Target, an acyl carrier protein from Streptomycetaceae: MQPEFDEVEIRRLVTKQVESLTGTSAGEDDDLFDLGLTSANAALLSTWIEATFGVPVTMRTVFERPEIGLLVAAIAQPPGGGDRT

Starting design, a 92-residue minibinder: SALAAIIRRAIELNAEQVEEMLPPELARRFAGRVEGLLRQLDEAAAAGSEERMLEVLQRFVNVVEESLGEALQRGELSESDRRFYERHKAAN

The two are predicted to dock like this:
Amino acid sequence: MQPEFDEVEIRRLVTKQVESLTGTSAGEDDDLFDLGLTSANAALLSTWIEATFGVPVTMRTVFERPEIGLLVAAIAQPPGGGDRT
Amino acid sequence: SALAAIIRRAIELNAEQVEEMLPPELARRFAGRVEGLLRQLDEAAAAGSEERMLEVLQRFVNVVEESLGEALQRGELSESDRRFYERHKAAN
């Protein structure tokens, strides 16, 4: 049985990955691109998210949700509701 | 290598999305450039060069910017695709 990723764990792992990619400290309200995330790193981040959490994302998704907290929320609760209203 | 697999997935997945943003002529040219980049990635992986693998990823990002920029000059991007282009360019 695969362990369930709770939002606290997802935030910790995503924050660590963002800090690795940007070389800067990162908080929940920080905009990833203000921290120095490049377009290339956004593509890498999105694929790392898929590999780690099983949630498919693209770099466009990262650009549309550039705050760490919003990105983490999307990972924790992948949208089944997106095809609803 | 793990890096090469990550970069390949990033290029393939994002290229599919970008192709849908482009008019047919530009989409065809973009797809051809992506095929060339994937061959360069295979060569970098065979050489064991993570630096060259990352250079291929940067070239892909540049190709995306160039292709979407040309579509914008032709007036052929939707408003939401234009906003993506502008964010992509600013972060590149």

The site spans target residues F33 to F63. Binder helix 1 lies along the target's A43, T47 and T58 to R60, helix 3 meets its S39, A40 and L44, and helix 4 covers its S39, R60 and F63. All mutations are in the binder. Structures and binding verdicts alike are computed, not measured.

## Round 1

Problem: Is the I6T, Q17M variant predicted to bind less or more avidly than the starting design?

Solution: More avidly, so it becomes the best design so far. In helix 1, T6 only grazes target T47, against which isoleucine packed. M17 gives up glutamine's hydrogen bond to target T58 but still lies against T58 and R60, whose nonpolar portions may suit methionine. This round cannot apportion the credit.

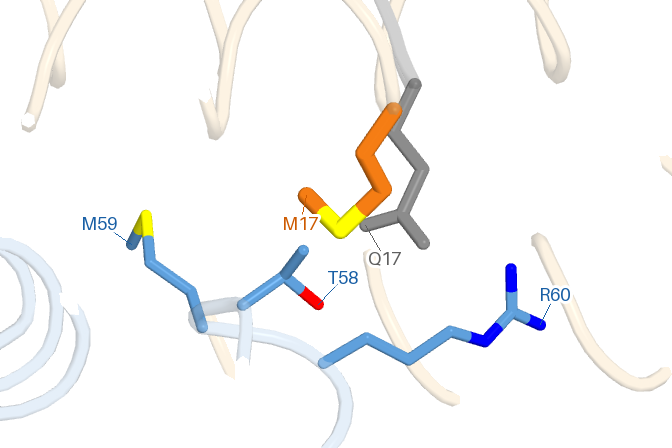
Q17M beside target T58, M59 and R60, with the old side chain gray, the new one orange and target residues blue. Only one of the repeated predictions is pictured each time, with dashes for its possible hydrogen bonds; only those that persist from model to model count as bonds in the text.

## Round 2

Problem: Are F84K and A91M together likely to harm binding?

Solution: Yes, severely in the model, and both are dropped. In helix 4, F84 packed against target M59, R60 and F63. Lysine gains a salt bridge to target E64 but brings positive charge near R60. M91 keeps contact with target F33 while losing alanine's contacts with T38 and S39, including a backbone hydrogen bond. Either change could be costly.

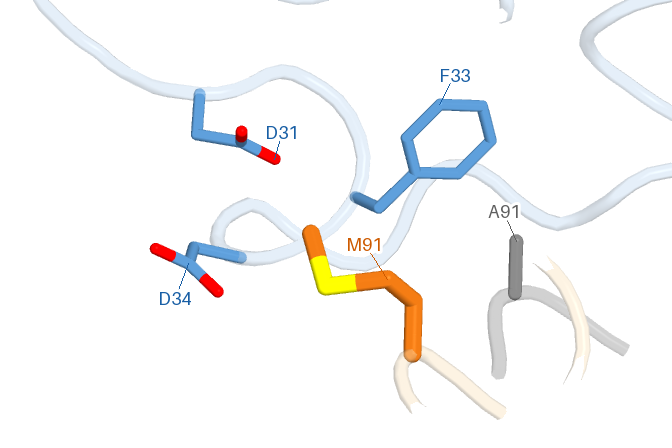
A91M near target D31, F33 and D34, with the old binder laid onto the new pose.

## Round 3

Problem: With A10Y and F84K, is the binder expected to become less sticky?

Solution: Yes, far less, and the pair is rejected. No reliable pose emerges, so explanations are tentative. In helix 1, A10 sat against target A43, where tyrosine may not fit, and F84K again removes an aromatic ring from the interface.

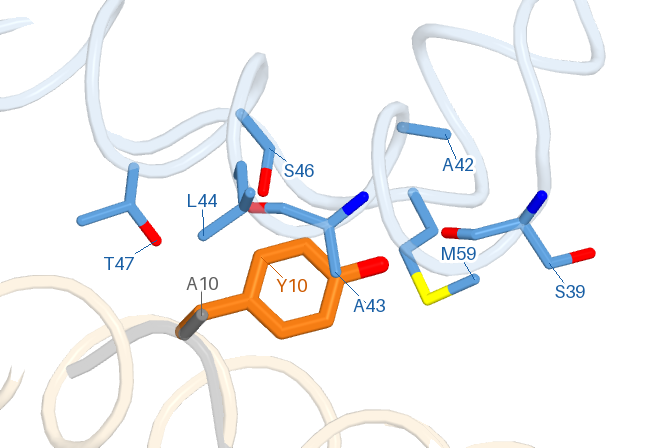
A10Y near target A43, T47 and M59, with the variant laid onto the earlier design's pose.

## Round 4

Problem: What do I7K and L57D do to predicted affinity?

Solution: They lower it and are discarded. Position 7 only brushes target L44 with either side chain. In helix 3, L57 packed against target A40 and L44, which aspartate hardly reaches. Replacing leucine with a short, charged group beside this nonpolar patch is the likelier cause.

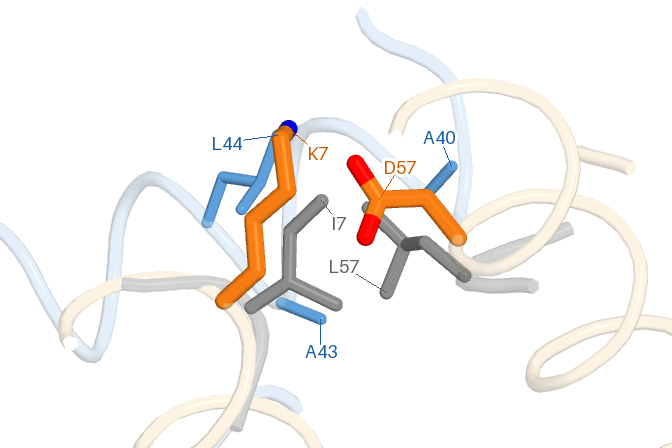
L57D and I7K near target A40, A43 and L44.

## Round 5

Problem: Should the A10F, H88F variant bind worse than the best design so far?

Solution: Yes, it is predicted to bind far worse and is set aside. F10 reaches target T47 and M59 as well as A43, but binder N14 loses its hydrogen bond to target S46, and binder R9 and L57 lose packing. In helix 4, F88 trades histidine's side-chain hydrogen bond to target S39 for contact with M59. The rearrangement suggests crowding at position 10, though neither mutation is isolated here.

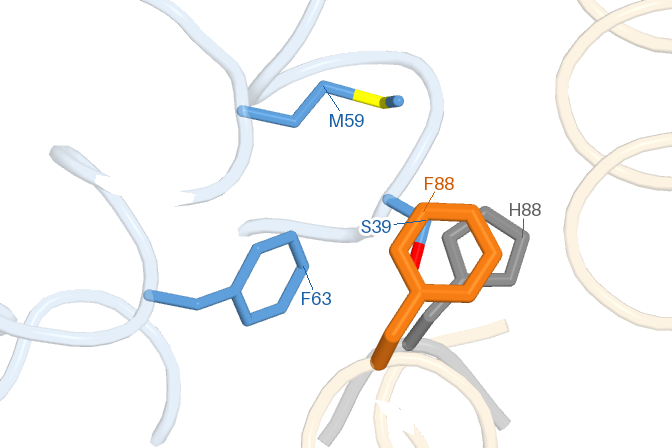
H88F beside target S39, M59 and F63.

## Round 6

Problem: Should E16A go forward into affinity maturation?

Solution: It is optional, as predicted binding seems unaffected, and E16 stays. Neither side chain at this helix 1 position makes steady contact with the target.

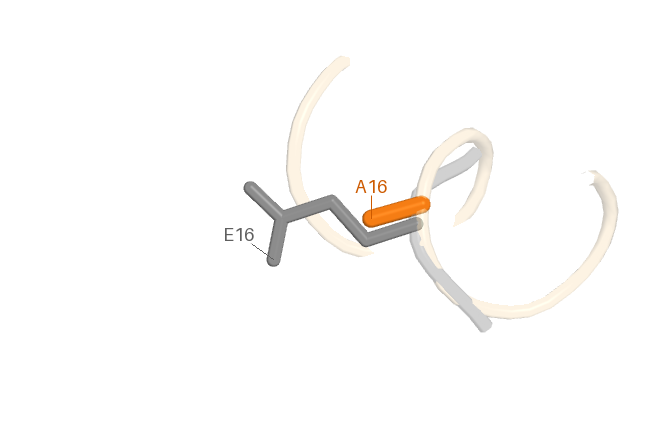
E16A, with no target residue close enough to draw.

## Round 7

Problem: Is the A10R, M21I variant predicted to bind less or more avidly than the best design so far?

Solution: Much less avidly, and it is rejected. The model finds no convincing pose. Arginine may be too long and polar for alanine's place against target A43, while branched isoleucine may not reproduce M21's packing on target R60.

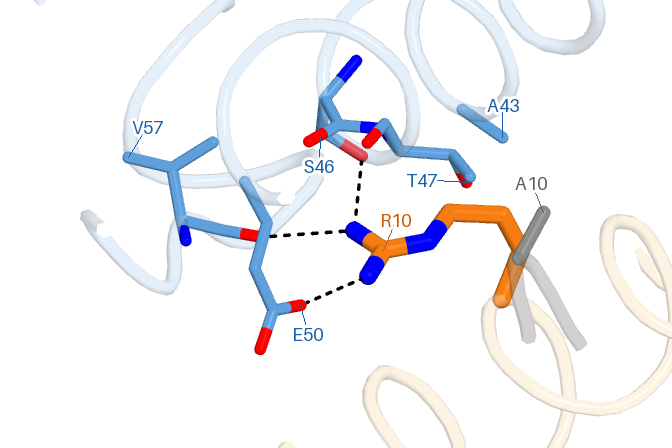
A10R near target A43, S46, T47 and E50.

## Round 8

Problem: Is E50V likely to harm binding?

Solution: No, it is predicted to be neutral and is not adopted. The binder's E50, in helix 3, has no lasting target contact, and valine adds none.

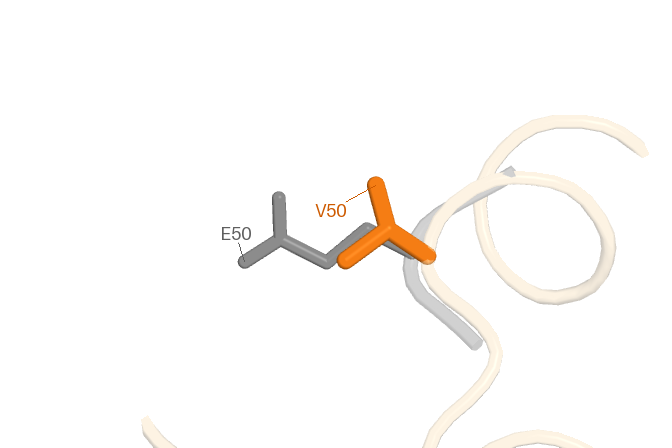
Binder mutation E50V, with no target residue within drawing range.

## Round 9

Problem: With M21E and F84E, is the binder expected to become less sticky?

Solution: Yes, less sticky, so neither is kept. Both glutamates form salt bridges with target R60, but position 21 stops packing against it, and position 84 loses target M59 and F63. Exposed charge pairs, which compete with water, probably fail to repay the lost hydrophobic contact.

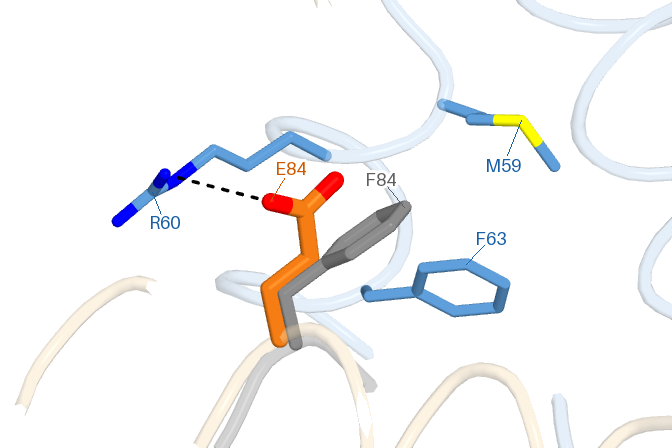
F84E beside target M59, R60 and F63.

## Round 10

Problem: What does V61T do to predicted affinity?

Solution: Nothing meaningful, and V61 remains. Threonine is close to valine in shape and packs against the same target residues, S39 and A40, which probably explains why this helix 3 position tolerates it.

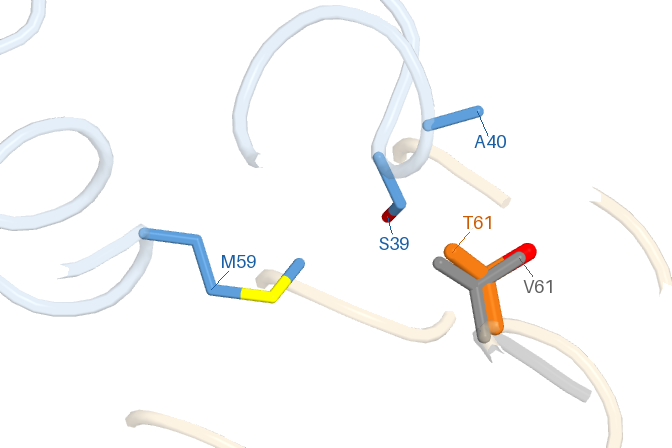
V61T near target S39, A40 and M59.

## Round 11

Problem: Should the A10Y variant bind worse than the best design so far?

Solution: Yes, far worse by prediction, and it is discarded. Tyrosine extends from target A43 to T47 and M59. As with phenylalanine, binder R9 loses its packing on target T47, and binder N14 its hydrogen bond to target S46. This single mutation suggests that bulk here disturbs how helix 1 sits.

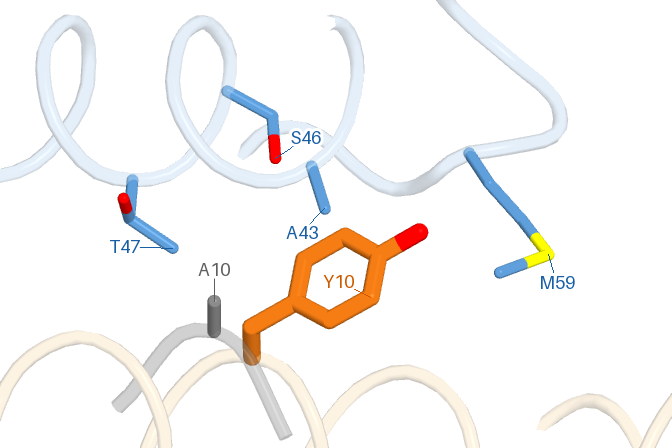
A10Y among target A43, S46, T47 and M59.

## Round 12

Problem: Should N14M go forward into affinity maturation?

Solution: No, it seems to undermine predicted binding badly. In helix 1, N14 hydrogen-bonds to target S46 and the backbone of M59. Methionine touches target M59 and F63 but makes neither bond, and binder L13, M17 and M21 lose contacts too. The asparagine apparently holds the helix in position.

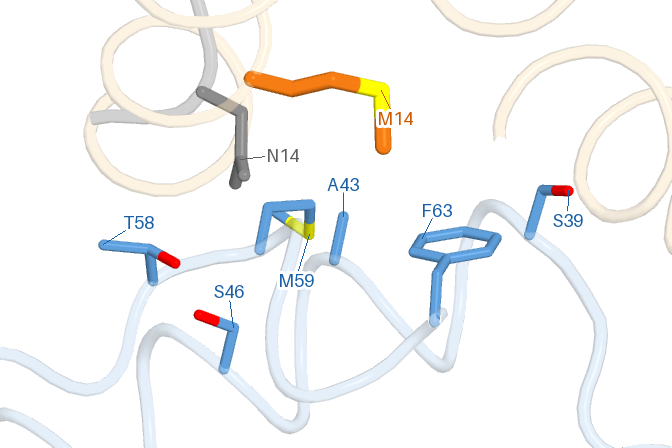
N14M near target S46, T58, M59 and F63.

## Round 13

Problem: Is the H88F variant predicted to bind less or more avidly than the best design so far?

Solution: More avidly, and it takes over as the best design so far. F88 keeps the backbone hydrogen bond to target S39 and the packing on S39 and F63, while adding M59. Covering this hydrophobic patch seems to outweigh losing histidine's side-chain hydrogen bond and binder M21's contact with target R60. This points to A10F as the liability in round 5.

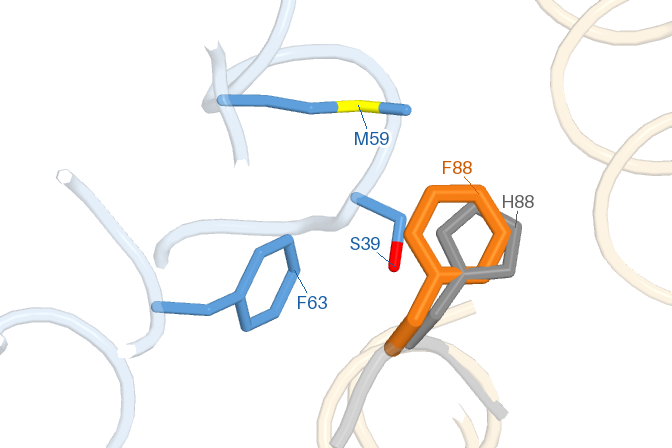
H88F beside target S39, M59 and F63.

## Round 14

Problem: Are A2P and N62D together likely to harm binding?

Solution: No, the model finds them neutral, and neither is adopted. Position 2 in helix 1 and position 62 in helix 3 lack steady target contacts before and after.

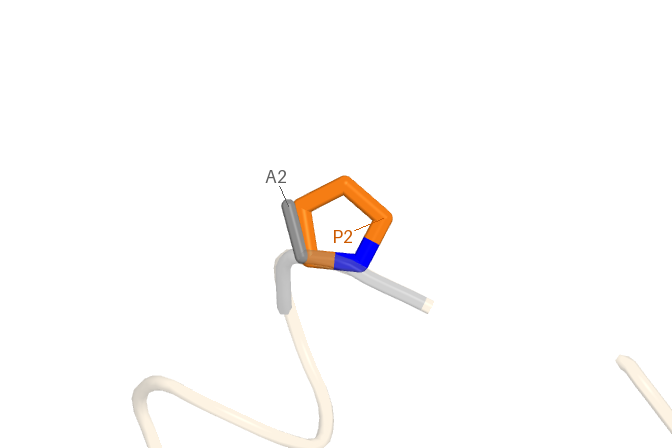
A2P, with no target residue near enough to show.

## Round 15

Problem: With A2P alone, is the binder expected to become less sticky?

Solution: No, about equally sticky, and A2 stays. Proline makes no steady target contact either, and helices generally tolerate it in their first turn.

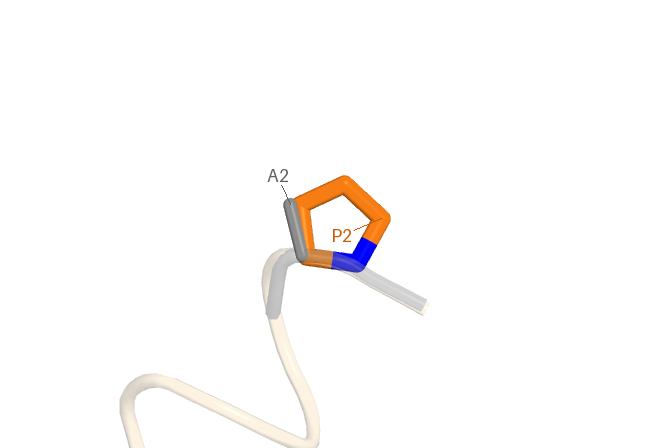
A2P, with no target residue in range.

## Round 16

Problem: What do R9Q and F84W do to predicted affinity?

Solution: They lower it, and both are dropped. In helix 1, Q9 loses arginine's salt bridge to target E50 and most of its packing on T47. W84 keeps phenylalanine's partners and adds target E64, but binder S80 loses its hydrogen bonds to target R60. The missing charge, the larger ring or both could be responsible.

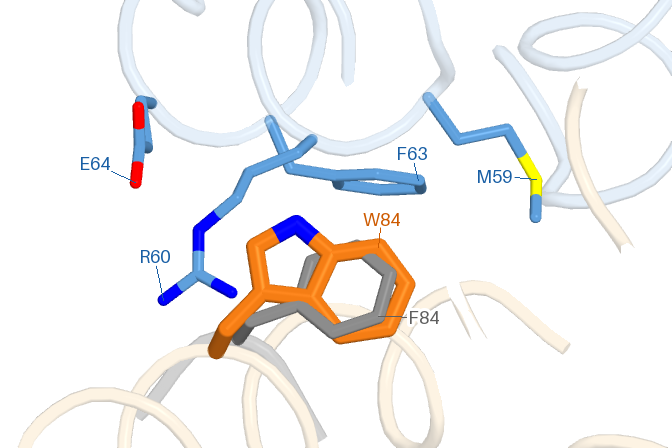
F84W beside target M59, R60, F63 and E64.

## Round 17

Problem: Should the T6I variant bind worse than the best design so far?

Solution: No, predicted binding is about the same, so T6 stays. Both side chains merely skim target L44 and T47. Since this reversal changes little, Q17M probably supplied the gain in round 1.

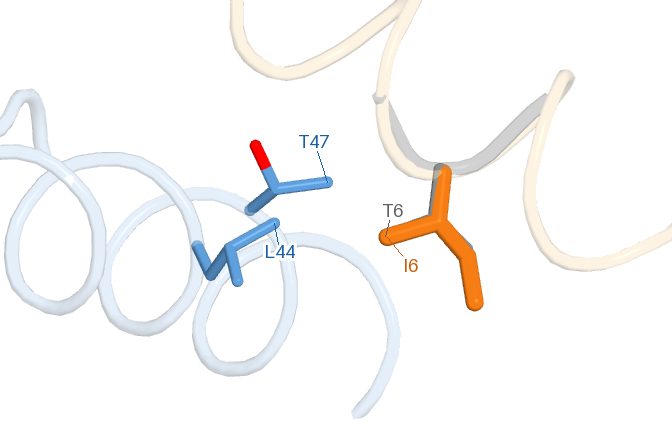
T6I near target L44 and T47.

## Round 18

Problem: Should E16A go forward, now that the binder carries F88?

Solution: It is again optional, with predicted binding unaffected, and is left out. Position 16 still has no steady partner on the target.

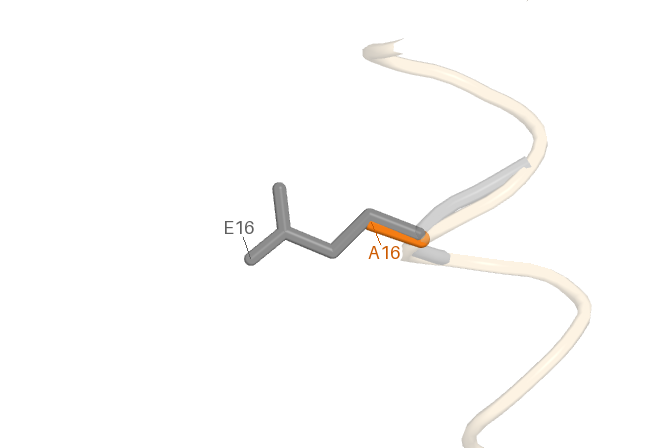
E16A, with no target residue near enough to show.

## Round 19

Problem: Is the A2P, E51A variant predicted to bind less or more avidly than the best design so far?

Solution: About equally avidly, and it is not adopted. Neither position 2 nor position 51 in helix 3 engages the target steadily. Binder A91 loses its packing on target S39, at no evident cost.

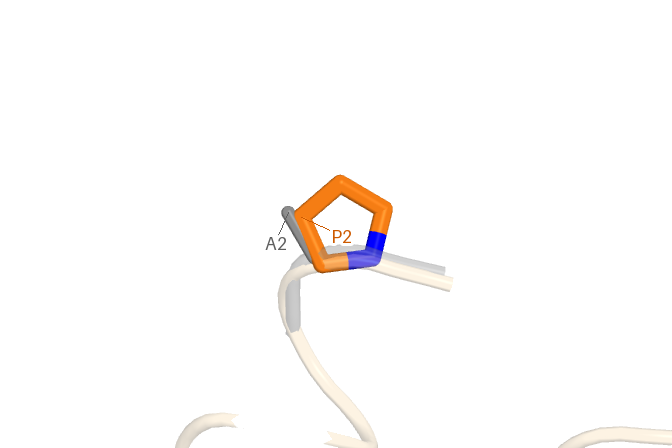
A2P, with no target residue close enough to draw.

## What the predictions favor

The best design overall comes from round 13, carries I6T, Q17M and H88F, and is predicted to bind far better than the start.

Final sequence: SALAATIRRAIELNAEMVEEMLPPELARRFAGRVEGLLRQLDEAAAAGSEERMLEVLQRFVNVVEESLGEALQRGELSESDRRFYERFKAAN

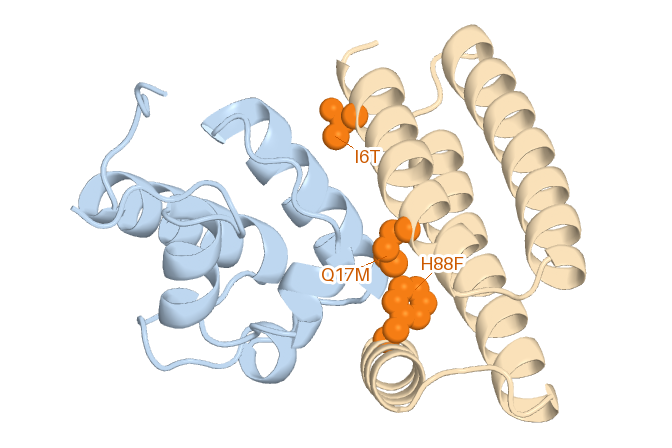
The final complex, with the target pale blue, the binder pale orange and side chains that differ from the start as orange spheres.

The predictions favor hydrophobic cover for target M59, F63 and the stem of R60, supplied by binder F88 and probably M17 and F84. They also favor a small residue at binder position 10, against target A43, and asparagine at 14, bonding to target S46 and the M59 backbone.

Evidence from paired mutations, which is less certain, supports keeping binder L57 against target A40 and L44, R9 opposite target E50, and a small A91 beside target S39. Binder S80 and D81 give target R60 polar partners, though neither is varied. Binder position 61 accepts valine or threonine, and the substitutions tried at 2, 6, 16, 50, 51 and 62 matter little.

The changes to avoid, on these predictions, are adding bulk at binder position 10, removing the hydrogen bonds at 14, and trading nonpolar packing for charge at 57 or 84, even where a new salt bridge forms.